Engineer: How does a small helical binder cover a long site where greasy side chains lie among charged and polar ones? The target is the flagellar protein FlgN from a Clostridia bacterium.

Target sequence: MMEPICLELIGILEEQKEKYRQLIDLSVQKQQYLINGDLADLNETTRQEESLVFQLGKLEGQREKCFARLAELGGFAENCTLKEVLPQLPQDSQKQLRQIQEDFAELMHDLTRLNKENMSLLEQSLRFVHFTVESISQHSKPLYNAEKEVKVEQLNNILDKKV

Starting 80-residue minibinder: NSKNNDKMMGAIQGIVLIIILYKYAQIQKGILKIILFLNGNGDVDPEELMEEIEELEEEMEELEEEHEELEEELEELEAQ

A model of the two together, with the target as the first chain:
């Protein structure tokens, strides 16, 4: 009776896991594009991330509905946790879900680290853009070309941090 | 319902992390737009750019706080 719902839940979680893995791969690529100043690839990578985030949101909705059905069928309270439900599931399902738990913990650790690294790179880029625009405002001259002579190498240095 | 009480694999925390990443992607697109303006793709008003930069900086600070809160939640879940 509960086994078809368990298989459905496991399937949704495996799909989420694959999407998180794809996000990790994109985050690694994004980091390189931020460093190299490759604006075209950076824009495409961002678009791909947005698509994955949307897909993960849909999968989370499916997971919530599937878990609620599982909890109801098993006679659990509406606010029950998987930890409370897990011992009542078939042994094969318990084993698969524990493995998924371990995989997700590892994925979350990796994503958190990558996000923190990319946030730091983005913050540095924003600070340099701030400084550049502020410098243009303070050094704006009556000469007609001063504000249009912001050098590409200044902007490339913001995006091309060799570290 | 199960959002606050679901401790499975940090699934809810994973979605929060993804939302944070999505918000940072929006900041990144804002920075790229400013860079394109600075490369002379159009007439540039530095005061308008500074307003946009200050908005992005404020959003960045808020997201950094959200990310730190998420990191603390993930550590608590691992300790359980």
């Amino acid at each position: 009776m509960m086994e078809p719902i368990c298989l459905e839940l496991i399937g949704i979680l495996e799909e989420q896991k694959e999407k998180y893995r794809q996000l990790i791969d994109l985050s690694v690529q994004k980091q390189q594009y931020l460093i190299n100043g490759d604006l075209a690839d950076l824009n495409e990578t961002t678009r791909q991330e947005e698509s994955l985030v949307f897909q993960l949101g849909k999968l989370e909705g499916q997971r919530e509905k599937c878990f609620a059905r599982l909890a109801e069928l098993g006679g659990f309270a509406e606010n029950c946790t998987l930890k409370e439900v897990l011992p009542q599931l078939p042994q094969d399902s318990q084993k698969q879900l524990r493995q998924i738990q371990e995989d997700f913990a590892e994925l979350m650790h990796d994503l958190t680290r990558l996000n923190k690294e990319n946030m730091s790179l983005l913050e540095q880029s924003l600070r340099f853009v701030h400084f550049t625009v502020e410098s243009i405002s303070q050094h704006s001259k009556p000469l007609y070309n001063a504000e249009k002579e912001v050098k590409v190498e200044q902007l490339n240095n913001i995006l091309d941090k060799k570290v | 319902n199960s959002k606050n009480n679901d401790k499975m694999m940090g699934a809810i925390q994973g979605i929060v992390l993804i939302i944070i990443l999505y918000k940072y992607a929006q900041i990144q697109k804002g920075i790229l737009k400013i860079i394109l303006f600075l490369n002379g793709n159009g007439d540039v008003d530095p005061e308008e750019l500074m307003e946009e930069i200050e908005e992005l900086e404020e959003e960045m600070e808020e997201l950094e706080e959200e990310h730190e809160e998420l990191e603390e939640e993930l550590e608590e879940l691992e300790a359980q």

Analyst: It has to bury nonpolar surface without stranding polar groups, and here it lays two helices against the target's helices. Every rise, fall or lack of change I describe is a computational estimate, as is every structure.

Engineer: The starting design is our first parent. What does L38K+E57R do?

Analyst: Predicted affinity falls. Binder Leu38 rests against target Val133, whereas lysine finds no lasting partner. Binder Arg57 still reaches target Leu126 but loses the glutamate's packing and hydrogen bond with target His130. Either loss could be responsible, and the parent stays.

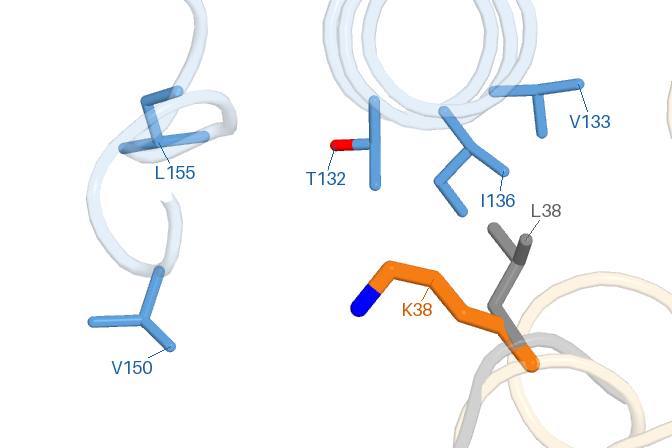
L38K near target Val133 and Ile136, with the old side chain gray, the new one orange and target residues blue. The close-ups each come from a single predicted structure, whose polar contacts are dashed; the text follows the consensus of the predictions, so the two can differ.

Engineer: What about I53V+M60F, on the second helix?

Analyst: Predicted affinity holds about level, so neither is kept. Shortening binder Ile53 to valine retains target His130 but gives up Val129 and Val133. Binder Phe60 adds target Leu126 to the methionine's partners, Met119, Leu122 and Glu123. A loss and a gain may cancel.

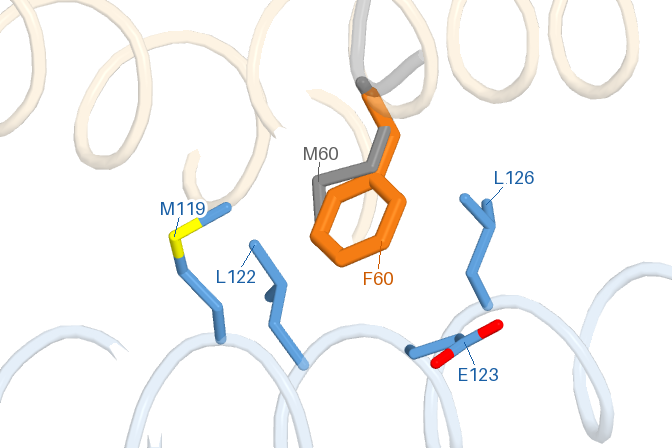
M60F beside target Met119, Leu122, Glu123 and Leu126.

Engineer: And M9D+E57L?

Analyst: That pair lowers predicted affinity and is dropped. Binder Met9 lies against target Gln101, while aspartate only grazes target Leu82. Binder Leu57 contacts target Leu126, Arg127 and His130, but its side chain cannot hydrogen-bond. Both replacements of Glu57 lose the bond to His130, which suggests it matters, though neither comes alone.

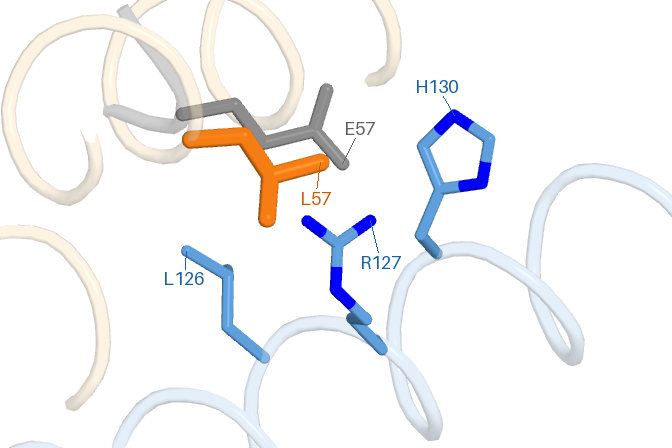
E57L with target Leu126, Arg127 and His130.

Engineer: How does A11V+I15A+A25I fare, on the first helix?

Analyst: Predicted affinity rises, and this becomes the parent. The binder's alanines at 11 and 25 hardly reach the target. Val11 now fits against target Leu13, Arg63 and Phe104, and Ile25 against target Glu49 and Glu50, since even charged side chains offer carbon to lean on. Binder Ala15 keeps target Glu60 but loses Leu56. Filling underused space plausibly helps, but the three effects cannot be separated.

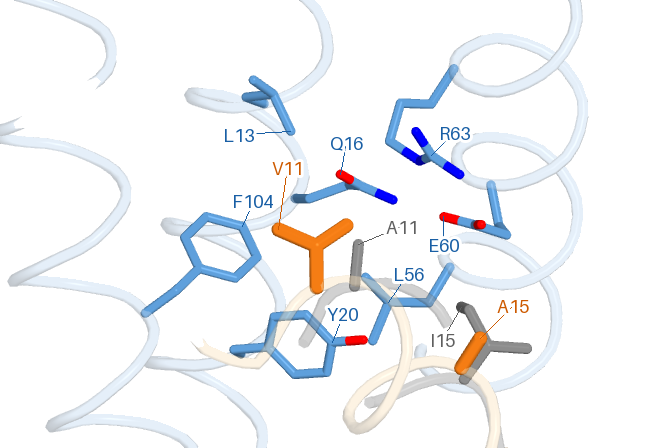
A11V and I15A among target Leu13, Leu56, Glu60, Arg63 and Phe104.

Engineer: From that parent, what happens with M9A+Y24I?

Analyst: There is a rise in predicted affinity, and both substitutions carry forward. Binder Ala9 lets go of target Gln101. Binder Tyr24 touches target Lys30, Asn118, Met119 and Leu122 and hydrogen-bonds to the Asn118 backbone; isoleucine meets just Asn115 and Met119. Elsewhere, binder Leu17 gains target Thr112 and binder Met60 gains target Leu122, while other contacts lapse. The smaller side chain may let the helices settle, but the contacts do not clearly explain the gain.

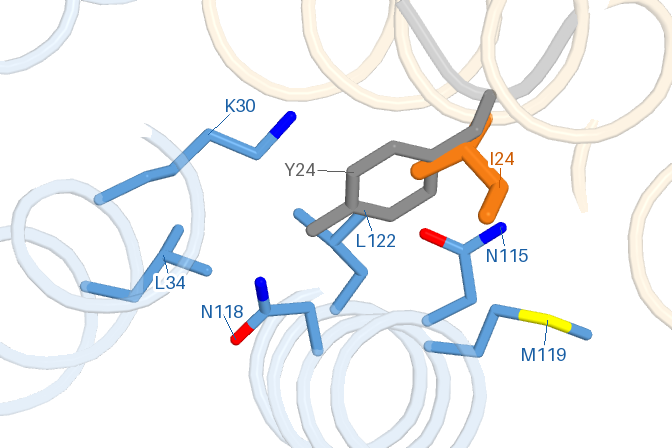
Y24I near target Lys30, Asn115, Asn118, Met119 and Leu122.

Engineer: What comes of K7M+L17R+M60L?

Analyst: Predicted affinity falls, so the parent stands. Binder Met7 engages target Leu82 and Gln101, where lysine only brushes Gln101, and binder Leu60 adds target Glu123 and Leu126. Binder Arg17 keeps the leucine's contacts with target Met108 and Leu111, and hydrogen-bonds to Thr112 and, through a backbone bond, Asn115. Placing a charge on that greasy patch may cost more than the bonds repay.

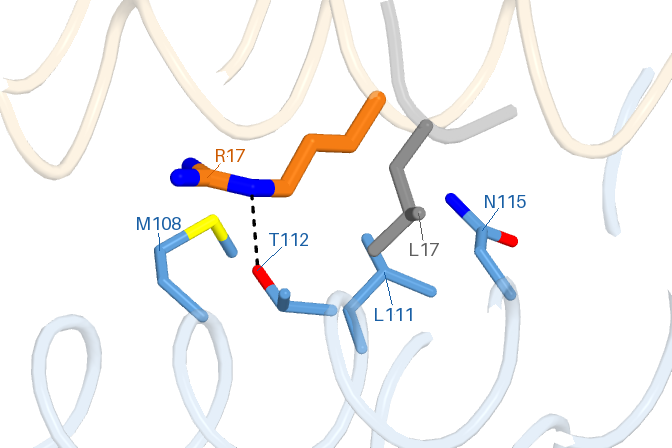
L17R beside target Met108, Leu111, Thr112 and Asn115.

Engineer: And the round with G14L+I18Y?

Analyst: It brings a fall in predicted affinity and is set aside. Binder Gly14 makes a backbone hydrogen bond to target Tyr20; leucine trades that for packing against Tyr20, Phe104, Leu107 and Met108. Binder Tyr18 keeps target Tyr20 and Val53 but loses Leu56. The binder's Val11, Ala15 and Leu21 also shed contacts, so the added bulk may crowd a close fit.

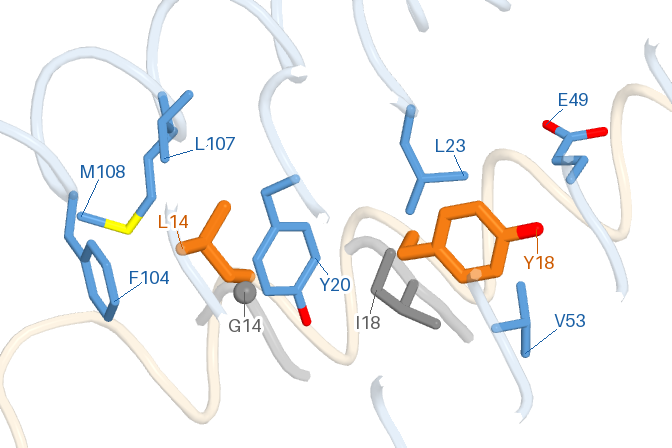
G14L and I18Y among target Tyr20, Val53, Phe104, Leu107 and Met108.

Engineer: What does I24K+L38F give?

Analyst: Lower predicted affinity, so neither stays. Binder Lys24 retains target Asn115 and Met119, hydrogen-bonds to the former and forms a salt bridge with target Glu49, but sits near the like charge of target Lys30. Binder Phe38 reaches target Ile136 as well as Val133. The binder shifts position, and its Leu17, Ile18 and Ile25 lose contacts. Either the charge or the larger ring might drive that movement.

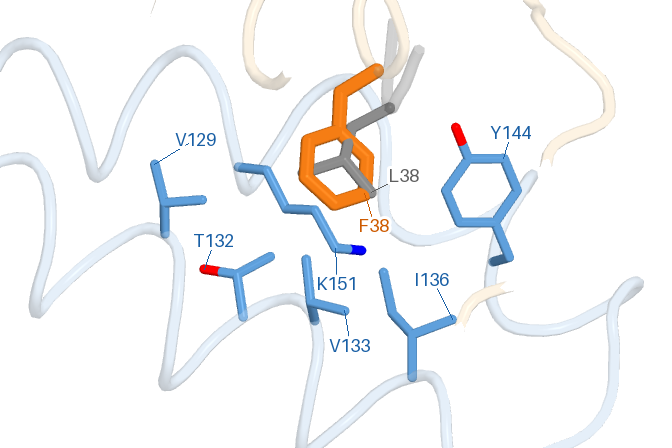
L38F with target Val129, Thr132, Val133 and Ile136.

Engineer: How about K7W+E64F?

Analyst: Predicted affinity is essentially unchanged, as is the parent. Unlike the lysine, binder Trp7 spreads across target Leu13, Leu82, Leu97, Arg98 and Gln101. Binder Phe64 keeps target Met119 and replaces a like-charge approach to target Glu123 with packing. However, binder Val11 loses target Leu13 and binder His67 loses target Asn115, so new contacts may merely displace old ones.

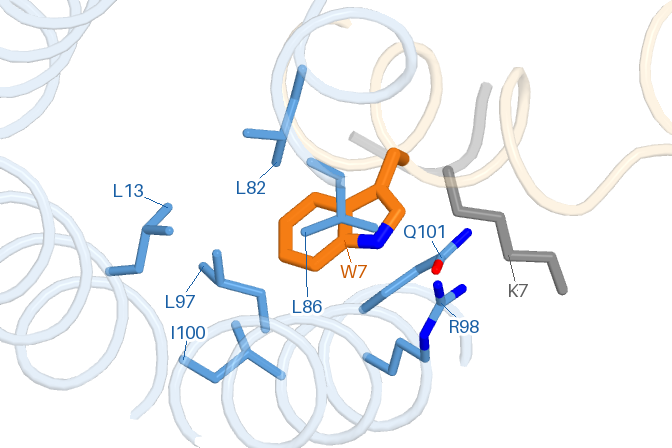
K7W among target Leu13, Leu82, Leu97, Arg98 and Gln101.

Engineer: What follows from N5D+K29R+E64H?

Analyst: No real change in predicted affinity, and none is retained. Binder Asp5 meets target Lys83, where asparagine has no stable partner. Binder Arg29 preserves the lysine's salt bridge to target Glu50. Binder His64 stays on target Met119 and hydrogen-bonds to Glu123. These look favorable, and the contacts leave the flat result unexplained.

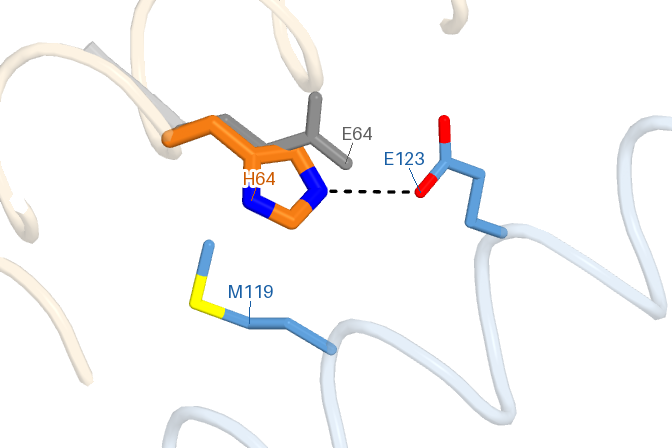
E64H beside target Met119 and Glu123.

Engineer: And K3T+L17M+E71F?

Analyst: Predicted affinity stays about where it is, and we keep the parent. Binder position 3, in a loop, has no persistent target contact either way. Binder Met17 covers target Met108, Leu111 and Thr112 as leucine does, consistent with their similar greasy character. Binder Phe71 still leans on target Lys116 without the glutamate's salt bridge, which seems dispensable in this combination.

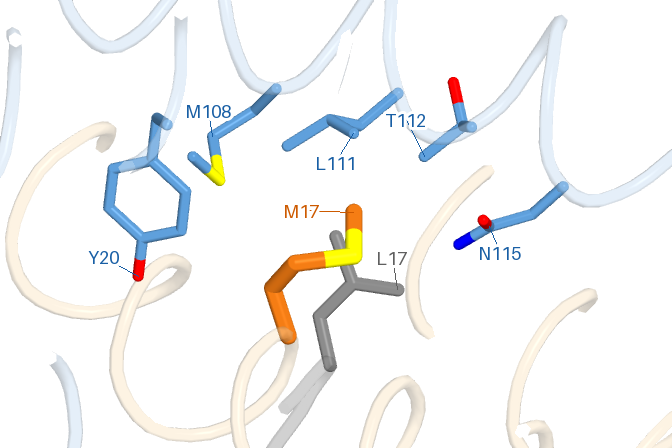
L17M near target Met108, Leu111 and Thr112.

Engineer: Where does L32F+P46I+I53F lead?

Analyst: To a fall in predicted affinity, so it is discarded. Binder Phe32 adds target Leu34 and Leu42 to Leu39, and binder Ile46 settles on target Ile136, which proline only skims. Binder Phe53 trades target Val129 and Val133 for Leu126. Nearby, binder Met50 loses target His130 and Glu134, and binder Glu57 loses its bond to His130. The ring may disturb its neighbors, though this round does not isolate it.

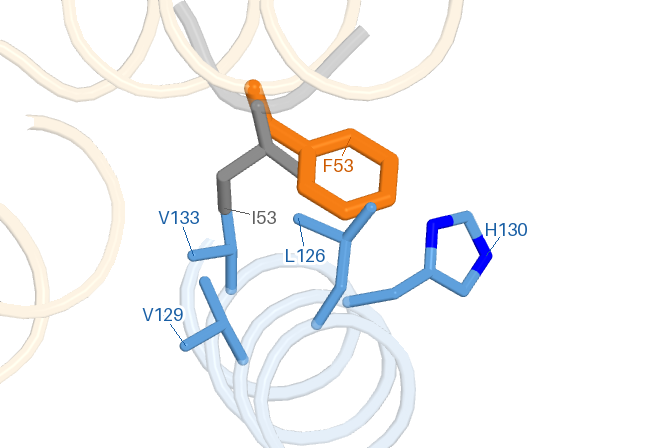
I53F with target Leu126, Val129, His130 and Val133.

Engineer: What about V11A+L17F+L21N?

Analyst: The parent stays, with predicted affinity roughly matched. Binder Ala11 gives up the valine's contacts, and binder Phe17 holds target Met108 and Leu111 but not Thr112. Binder Asn21 keeps target Leu23, loses Val53 and hydrogen-bonds to Asn115. Compensation is possible, but this cautions against crediting Val11 alone for the earlier rise.

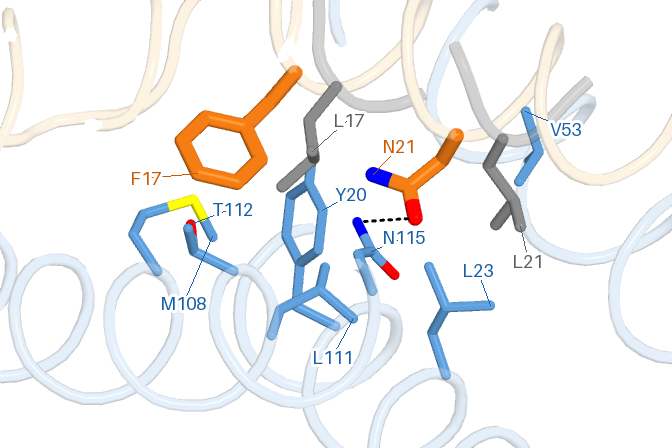
L17F and L21N among target Leu23, Val53, Met108, Leu111 and Asn115.

Engineer: How does Q26R+E64Y compare?

Analyst: Predicted affinity hardly moves, and neither is adopted. Binder Gln26 only grazes target Glu50, and arginine finds no steady partner. Binder Tyr64 lies against target Met119 and Glu123, hydrogen-bonding to the latter, while the binder's Val11, Ala15 and His67 lose contacts. Again, removing the like charge at 64 brings no evident benefit.

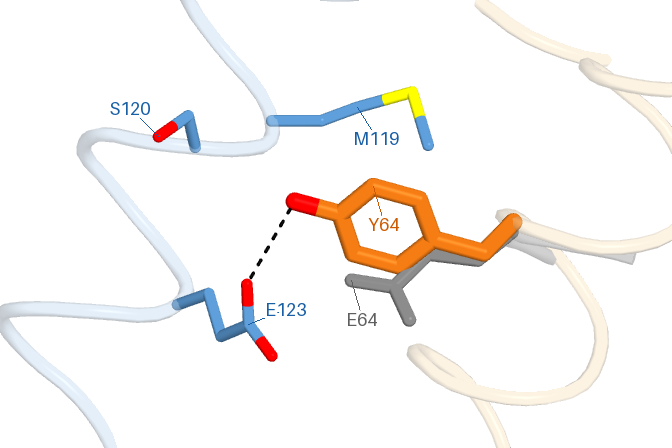
E64Y beside target Met119, Ser120 and Glu123.

Engineer: And K7R+L21I+I53T?

Analyst: It leaves predicted affinity about the same, so the parent remains. Binder Arg7 reaches target Phe67 and Thr81 and bonds to the backbone at Cys80 and Leu82. Binder Ile21 keeps target Leu23 and exchanges Val53 for Leu111 and Asn115. Binder Thr53, like valine earlier, retains only target His130. Gains and losses may balance.

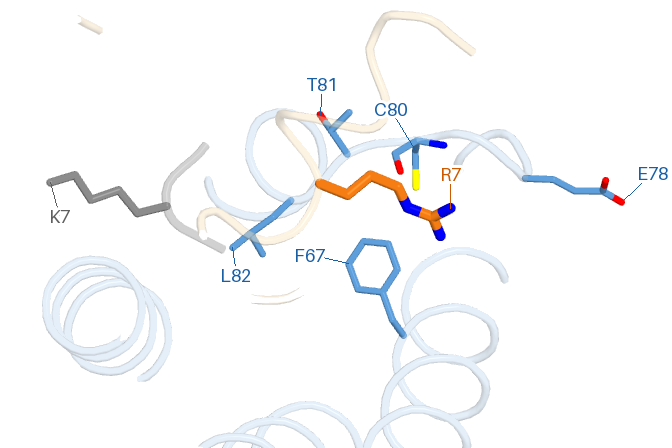
K7R near target Phe67, Cys80, Thr81 and Leu82, with the old binder laid onto the new pose.

Engineer: Which design is best overall?

Analyst: The one carrying M9A+A11V+I15A+Y24I+A25I. Its predicted affinity is far above the starting design's, and its interface is modelled with confidence.

Final sequence: NSKNNDKMAGVIQGAVLIIILYKIIQIQKGILKIILFLNGNGDVDPEELMEEIEELEEEMEELEEEHEELEEELEELEAQ

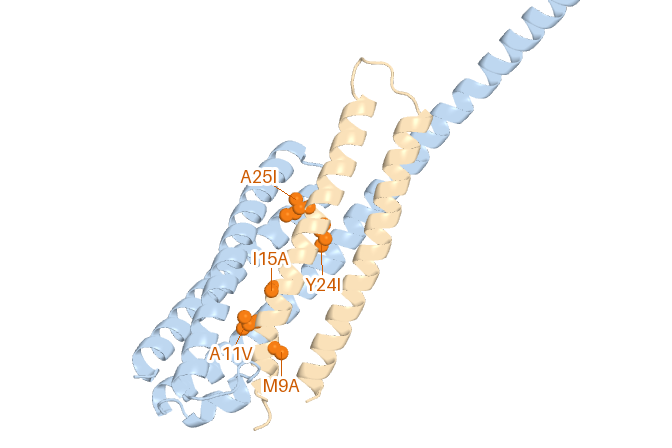
The whole final complex, with the target pale blue, the binder pale orange and side chains that differ from the start as orange spheres.

Engineer: So what does this target want from a binder?

Analyst: On the binder's first helix, the predictions favor compact nonpolar side chains: Val11, Ile24 and Ile25, together with alanines at 9 and 15, supported as groups. They favor keeping Gly14 and Ile18 by target Tyr20, and a hydrophobic residue at 17 against target Met108 and Leu111. Binder Gln28, never varied, hydrogen-bonds to target Lys30 and Thr46.

Farther along, they favor binder Leu38 on target Val133, binder Glu57 bonded to target His130, and a modest branched side chain at 53. Binder Met60 and His67 cover target Met119, while 64 and 71 appear tolerant. The substitutions to avoid, each judged in company with others, are positive charge at 17, 24 or 38, replacement of Glu57, and extra bulk at 14, 18 or 53. Added contacts alone do not reliably raise predicted affinity.